# Designing a minibinder for a BLUF domain-containing protein

A proline, set in a loop just ahead of a helix, is the landmark of this site on a BLUF domain-containing protein. The binder is a helical miniprotein of 63 residues. All structures and binding effects described here are computed predictions rather than measurements.

Target sequence: MNKKVTYLVSIFIGTPTQQHAQIKDIAAQVSGDDYEFLHLHQMGAFLVLNTDRDAKELAGSFSRATAADDRVFICEIGQDWHTLGLNKAMFWLQNHLATKTQTPATKKGNPFGDS

Starting binder: PTILEVLRSLTGDENVEQIARVVEEILAENGGNPEEAEEPITNFLEFFLEEDDIEEFIRWLKQ

Predicted starting complex, target first:
């Protein structure tokens, strides 16, 4: 029974601190390196990740890289998602959600077989 | 030019003085070695600068 799900993690930084440099390491740790960073405006850190942890556990993990005046929002991404202007996130999400919601993977063309 | 002066040319963030202070702390923790400090500085600046501006800053820091 595989309970891995996809989350959106949004961290709005109040006062920059050295701990914020650890956000990427925490994302890698909780997801087994299965995440994608969104380089949105200079508002903080936004990322999508796949994990078997729940939102409360994720918040606990990221709390080590956030300060008291940061604001964090974490939610599960289900089947009803969409994005505009975030092609890397869309591509990442399609690969993770389409794989989990589709029939066994259809053998797609080998990129080396096409010119 | 100082780290603060360069960062001011790359961002109008009102916290630029604090951002510069954090960058200096990361550099110092890595022995003042820009090559060793590049990754943690980049991981920090990703939240405040666009990718092109980060690349420009790192290029300057390593010169």
């Amino acid at each position: 029974m595989n309970k891995k799900v996809t989350y959106l993690v949004s961290i709005f930084i109040g006062t920059p601190t050295q701990q914020h440099a650890q956000i990427k390491d925490i994302a890698a740790q909780v997801s087994g390196d299965d995440y994608e960073f969104l380089h949105l405006h200079q508002m903080g850190a936004f990322l999508v990740l796949n994990t078997d942890r729940d939102a409360k556990e994720l918040a606990g993990s990221f709390s080590r890289a956030t300060a008291a005046d940061d604001r964090v929002f974490i939610c599960e991404i289900g089947q009803d998602w969409h994005t505009l202007g975030l092609n890397k996130a869309m591509f990442w999400l399609q690969n993770h959600l389409a794989t989990k919601t589709q029939t066994p993977a259809t053998k797609k063309g080998n990129p080396f077989g096409d010119s | 030019p100082t780290i603060l002066e360069v960062l001011r040319s790359l961002t109008g963030d009102e916290n630029v003085e604090q951002i510069a202070r954090v960058v200096e702390e990361i550099l110092a923790e890595n022995g003042g070695n820009p090559e060793e400090a590049e990754e943690p500085i980049t991981n920090f600046l990703e939240f405040f600068l666009e990718e092109d501006d980060i690349e420009e800053f790192i290029r300057w820091l390593k010169q």

At the outset, the binder's second helix lies along the target's Pro16, Thr17 and Gln18, while its third helix faces target residues including Ile13, Ala21, Lys24 and Phe37. Each round makes one or more substitutions in the incumbent, the best design so far, and is compared with it.

## Round 1: N15Q, E29L, F44I, L49M

Q: What happens when N15Q, E29L, F44I and L49M are made together?

A: The predicted effect is strongly negative, and no reliable complex emerges. In the starting binder, Asn15 rests on target Pro16, Glu29 hydrogen-bonds to target Gln18, and Phe44 covers target Pro16, Thr17, His20 and Ala21. Leu49 has no consistent partner. Leucine cannot make the hydrogen bond and isoleucine lacks the broad ring, so either could contribute.

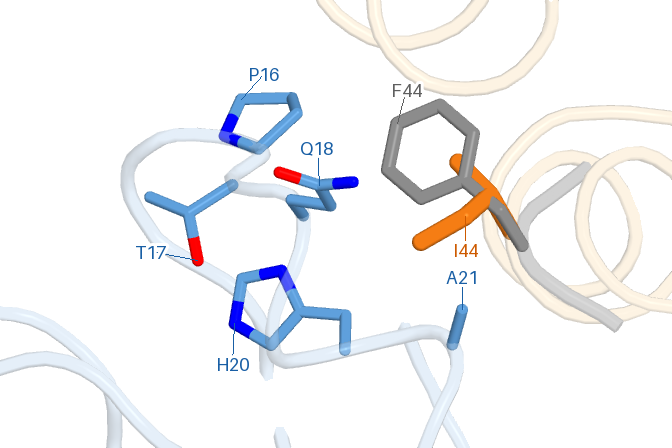
F44I is overlaid on the earlier pose near Pro16, His20 and Ala21, with the old side chain gray, the new one orange and target residues blue. These views use one predicted model apiece and draw its polar contacts as dashes; only those that persist from model to model count as bonds in the text.

## Round 2: V22I, E25T, P40W, F48Y

Q: How does the binder fare with V22I, E25T, P40W and F48Y?

A: It scores far below the incumbent, with no dependable placement. Binder Val22 sits against target Thr17 and Gln18, and binder Phe48 against target Ile13 and Pro16. The binder's Glu25 and Pro40 only graze the target. Added bulk, or a hydroxyl on a nonpolar patch, may be responsible, but the causes cannot be separated.

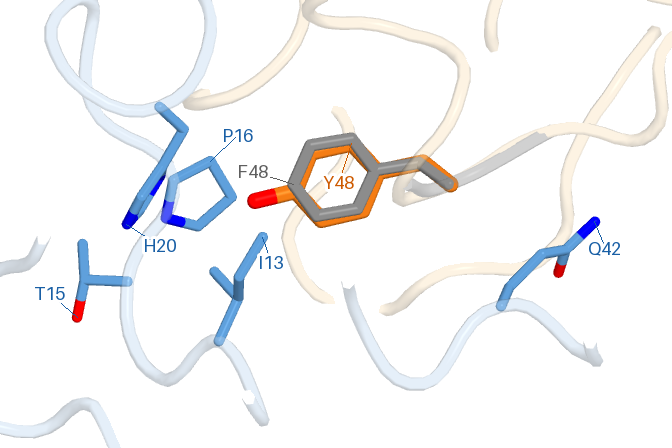
F48Y is overlaid on the earlier pose beside target Ile13 and Pro16.

## Round 3: N43D

Q: What does N43D do alone?

A: The predicted effect is neutral, and the incumbent stays. Aspartate in the binder's third helix packs on target Ala21 just as asparagine does, in keeping with their similar shapes. Its negative charge lies near target Asp25, with no evident net cost.

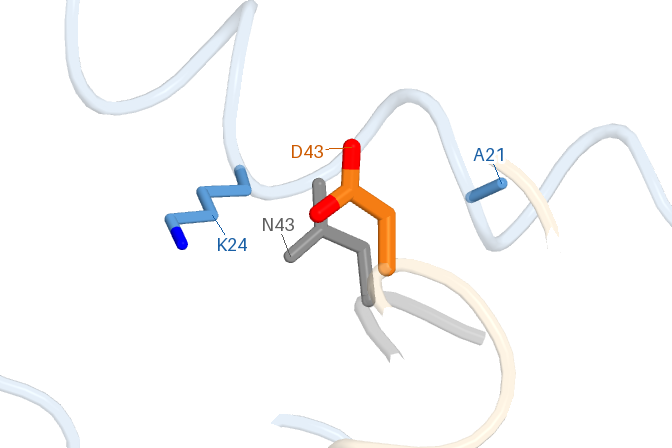
N43D is shown with target Ala21 and Lys24.

## Round 4: I19V, N43G

Q: What follows from pairing I19V with N43G?

A: The calculation disfavors the pair and cannot place it with confidence. In the incumbent, binder Ile19 leans on target Pro16 and binder Asn43 on target Ala21. Both substitutions remove packing atoms, and glycine may also loosen the third helix.

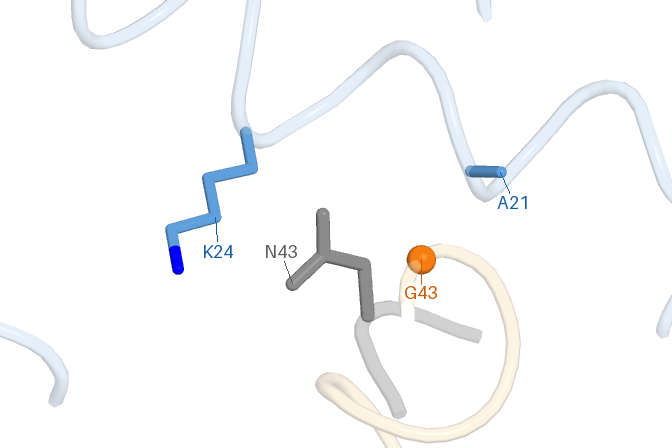
N43G is shown near target Ala21 and Lys24.

## Round 5: F44A

Q: How does the design respond to F44A?

A: The modelled interface deteriorates, and the pose becomes uncertain. Binder Phe44 spans target Pro16, Thr17, His20 and Ala21, where the loop meets the helix. Alanine suits a helix well, so the loss probably reflects the surface left uncovered when the ring goes.

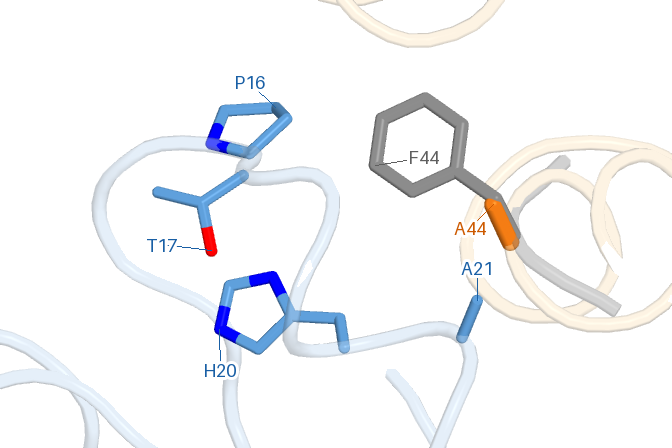
F44A is shown facing target Pro16, Thr17, His20 and Ala21.

## Round 6: N15S, I26T, N43H, F48R

Q: Where do N15S, I26T, N43H and F48R leave the design?

A: The variant scores far below the incumbent and has no trustworthy pose. All the replaced binder residues pack on the target: Asn15 on Pro16, Ile26 on Gln18, Asn43 on Ala21, and Phe48 on Ile13 and Pro16. Charged arginine looks ill suited to that last, nonpolar patch, though it is not tested alone.

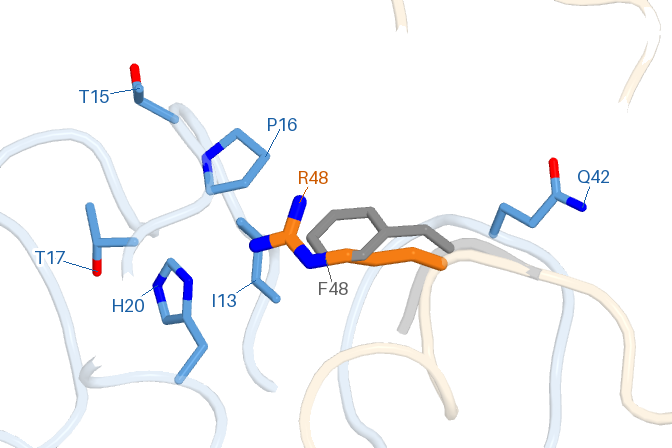
F48R is overlaid on the earlier pose near target Ile13, Pro16 and His20.

## Round 7: D13N, I26F

Q: What comes of D13N with I26F?

A: The calculation favors the pair, which becomes the incumbent. Binder Phe26 keeps isoleucine's contact with target Gln18 and also reaches target Ala21. Binder Asn13 brushes target Gln42, where aspartate has no steady contact. Elsewhere, binder Glu25 gains a hydrogen bond to target Gln18, binder Glu46 packs on target Phe37, and binder Phe47 makes a backbone hydrogen bond with target His39. The larger ring may seat the helices better, but credit belongs to the pair.

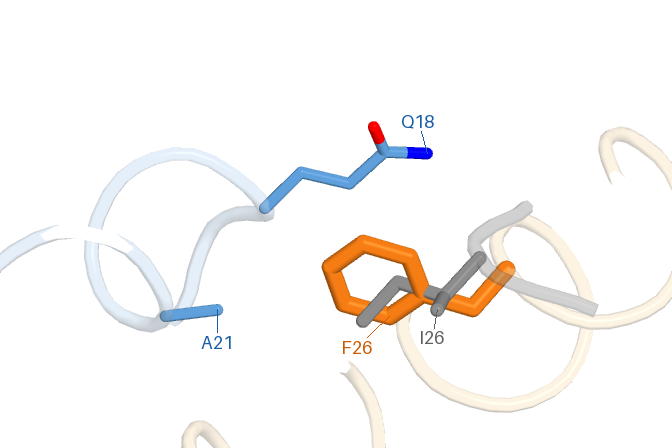
I26F is shown beside target Gln18 and Ala21.

## Round 8: V22D, E50P

Q: What is the effect of V22D and E50P?

A: The modelled interface deteriorates sharply, leaving no credible pose. Binder Val22 packs on target Thr17 and Gln18, where burying a charge is probably costly. Binder Glu50, in a loop, lies against target His39 and hydrogen-bonds to target His41. Proline removes that polar side chain and constrains the backbone, so either substitution could matter.

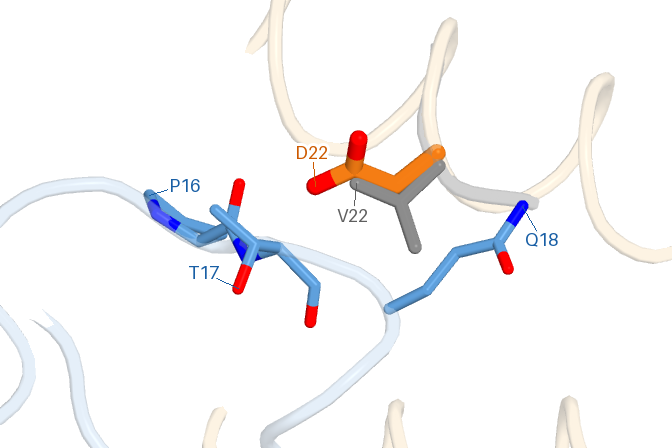
V22D is overlaid on the earlier pose next to target Pro16, Thr17 and Gln18.

## Round 9: E46N

Q: How does E46N compare with the incumbent?

A: It scores far below, and the calculation finds no secure placement. Binder Glu46, in the third helix, packs on target Lys24 and Phe37 and forms a salt bridge with the lysine. Asparagine is shorter and neutral, which suggests that charge, reach or both matter here.

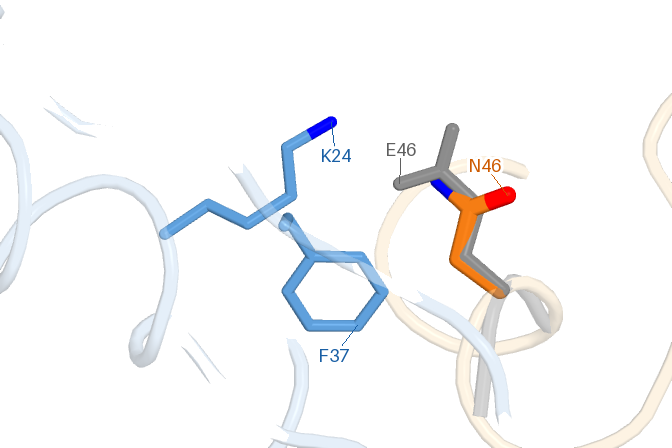
E46N is overlaid on the earlier pose by target Lys24 and Phe37.

## Round 10: I19L, E46Y

Q: What do I19L and E46Y bring?

A: Their predicted effect is strongly negative, with the pose unresolved. Tyrosine could in principle pack on target Phe37, but like asparagine it cannot form a salt bridge with target Lys24. Leucine also reshapes the binder's contact with target Pro16 and may share the blame.

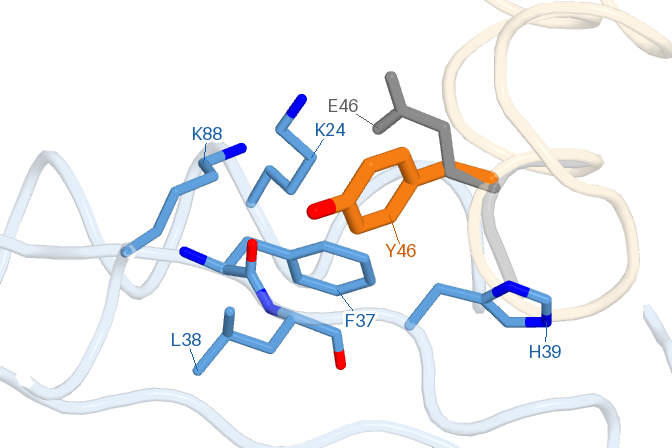
E46Y is overlaid on the earlier pose near target Lys24, Phe37 and His39.

## Round 11: N15D, E29P, F47E, L49I

Q: How are N15D, E29P, F47E and L49I received?

A: The set is heavily disfavored by the calculation and yields no reliable complex. Binder Phe47 nestles among target Ile13, His20, Ile23, Phe37 and Ala45, a largely nonpolar setting that probably suits glutamate poorly. Proline removes binder Glu29's hydrogen bond to target Gln18 and may distort the helix. Also replaced are binder Asn15, which bonds to the target's Gly14 backbone, and Leu49, which skims target His39.

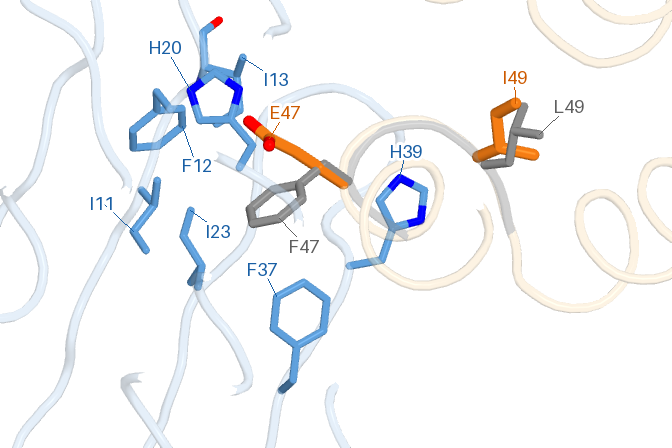
F47E and L49I are overlaid on the earlier pose near target Ile13, Ile23, Phe37 and His39.

## Round 12: G12F, N15Y

Q: What changes with G12F and N15Y?

A: The variant scores about level with the incumbent and is not kept. Binder Tyr15 packs on target Pro16 and Met43 but gives up asparagine's hydrogen bond to target Gly14. Binder Phe12 finds no steady partner, whereas glycine grazes target Gln42. The backbone hydrogen bond between binder Phe47 and target His39 also disappears, so gains and losses may cancel.

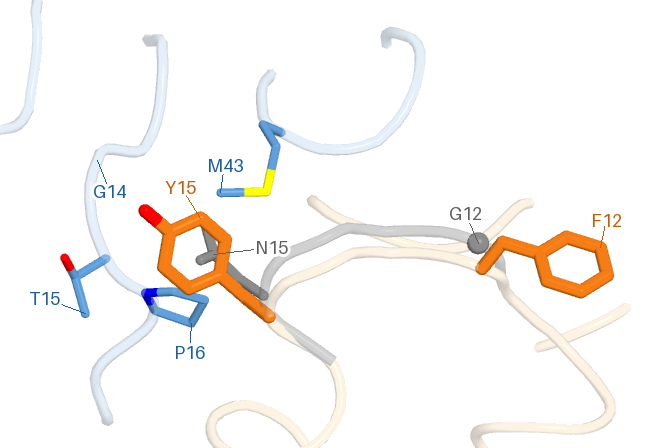
N15Y and G12F are shown with target Gly14, Pro16 and Met43.

## Round 13: E25Q, E36A, E39K, N43D

Q: What results from combining E25Q, E36A, E39K and N43D?

A: The modelled interface improves, and all four substitutions carry forward. Binder Lys39 forms a salt bridge with target Asp25, where glutamate has no lasting contact. Binder Asp43 now pairs with target Lys24, though it remains near Asp25. Binder Gln25 packs on target Gln18 in place of a hydrogen bond, and position 36 still has no steady contact. Since N43D alone is neutral, the gain appears to need its companions, perhaps because Lys39 eases the repulsion between the aspartates.

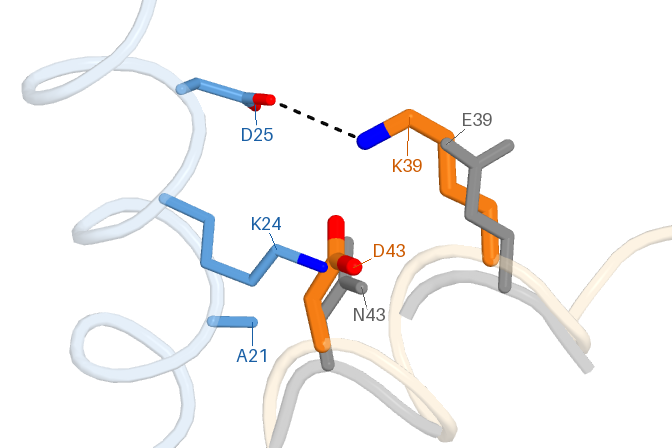
N43D and E39K are shown with target Ala21, Lys24 and Asp25.

## Round 14: E29R, F44V, F47V, E50A

Q: How do E29R, F44V, F47V and E50A turn out?

A: The predicted effect is strongly negative, and no convincing pose remains. Valine is nonpolar but probably too small to replace binder Phe44 over target Pro16, His20 and Ala21, or binder Phe47 among target Ile13, Ile23 and Phe37. The binder's Glu29 and Glu50, which meet target Gln18 and His39 respectively, change too, so the rings cannot be singled out.

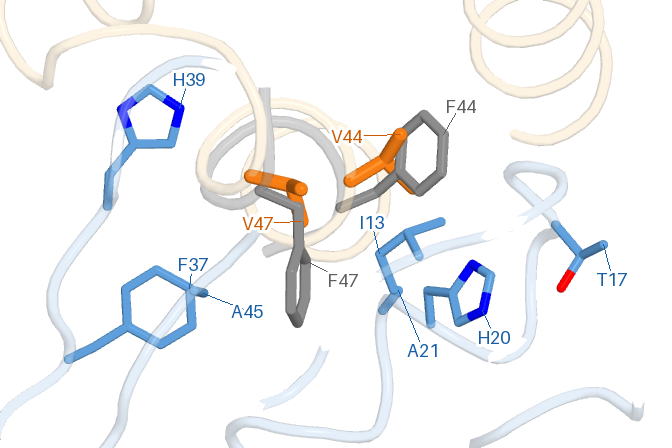
F47V and F44V are overlaid on the earlier pose near target Ile13, His20, Ala21 and Phe37.

## Round 15: L49M

Q: What does L49M do by itself?

A: It scores above the incumbent and takes its place. Both leucine and methionine, in the loop after the binder's third helix, make only glancing contact with target His39, so the contacts do not explain the gain. The same substitution appears in round 1, where its companions presumably cause the loss.

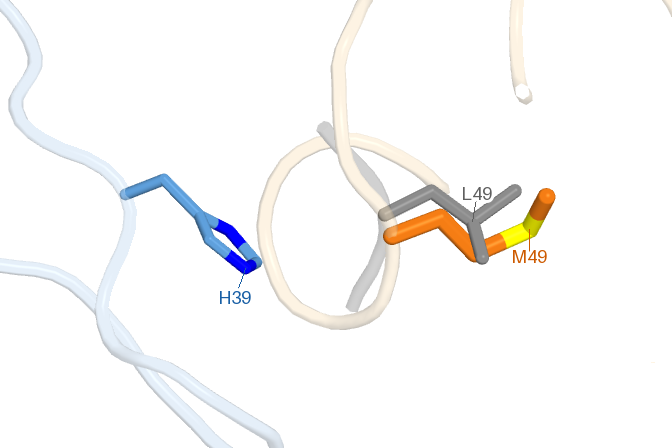
L49M is shown beside target His39.

## Round 16: E29T, F44Q, F47D, E51D

Q: Where does a variant with E29T, F44Q, F47D and E51D stand?

A: The calculation strongly disfavors it and gives no firm placement. Polar side chains replace binder Phe44, on target Pro16, Thr17 and Ala21, and binder Phe47, against target Ile13, Ile23 and Phe37. Lost hydrophobic packing is a likely cause. Threonine may also fall short of target Gln18, while binder Glu51 has only a marginal contact with target Lys88 to lose.

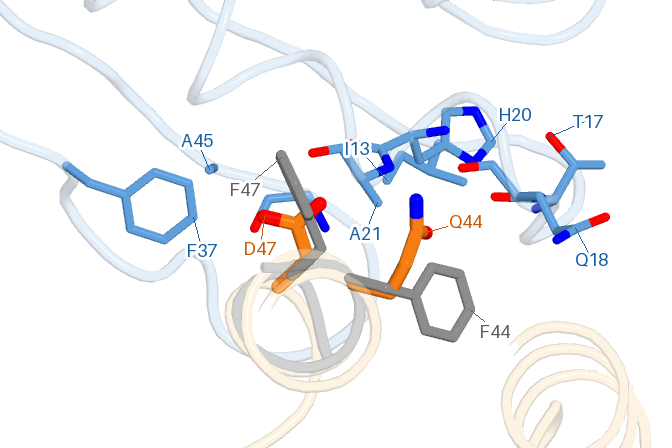
F47D and F44Q are overlaid on the earlier pose near target Ile13, Thr17, Ala21 and Phe37.

## Round 17: Q25E

Q: What happens when Q25E restores the original glutamate?

A: The predicted effect is negligible, so glutamine stays. Binder Glu25 hydrogen-bonds to target Gln18, whereas Gln25 packs against it, and either seems to serve. This suggests that E25Q is not the main source of the gain in round 13.

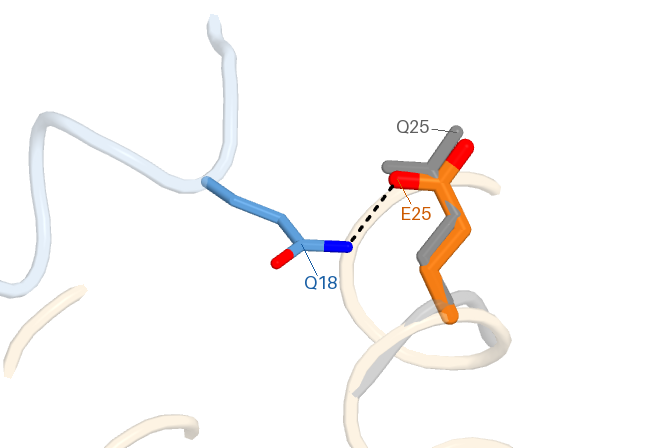
Q25E is shown next to target Gln18.

## The final design

The best design comes from round 15 and carries D13N, E25Q, I26F, E36A, E39K, N43D and L49M. It scores far above the starting binder, with a confidently predicted interface.

Final binder: PTILEVLRSLTGNENVEQIARVVEQFLAENGGNPEAAEKPITDFLEFFMEEDDIEEFIRWLKQ

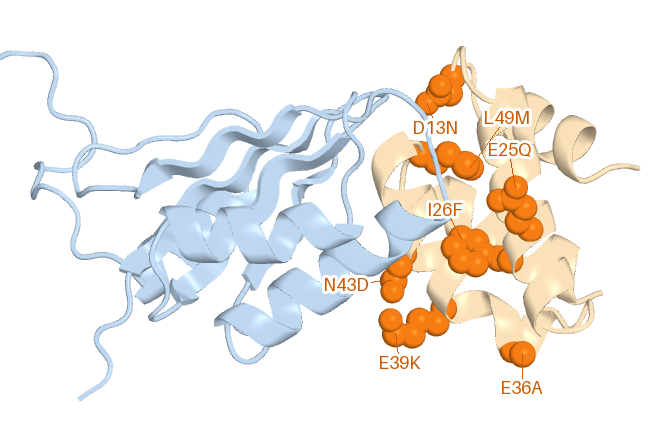
The whole final complex is shown with the target pale blue, the binder pale orange and side chains that differ from the start as orange spheres.

## What this target wants

The predictions favor an aromatic center on the binder's third helix: Phe44 over target Pro16, Thr17 and Ala21, Phe47 among target Ile13, Ile23 and Phe37, and Phe48 on target Ile13, Pro16 and Met43. Only Phe44 is tested alone, but every variant that replaces one of these rings scores lower.

Beside this center, they favor complementary charges. Binder Glu46 pairs with target Lys24 and has the clearest individual support. Binder Lys39 and Asp43, favored as part of a group, meet target Asp25 and Lys24 respectively.

On the second helix, the favored arrangement puts nonpolar Ile19, Val22 and Phe26 along target Pro16, Thr17 and Gln18, with Glu29 hydrogen-bonding to that glutamine. Binder position 25 accepts glutamine or glutamate. In the binder's loops, methionine is preferred to leucine at 49, and Asn13, introduced with Phe26, bonds to the target's Gln42 backbone.

The calculations argue against shrinking the central rings or neutralizing Glu46. Less directly, they also disfavor charges on the nonpolar contacts and new glycine or proline in the interface helices.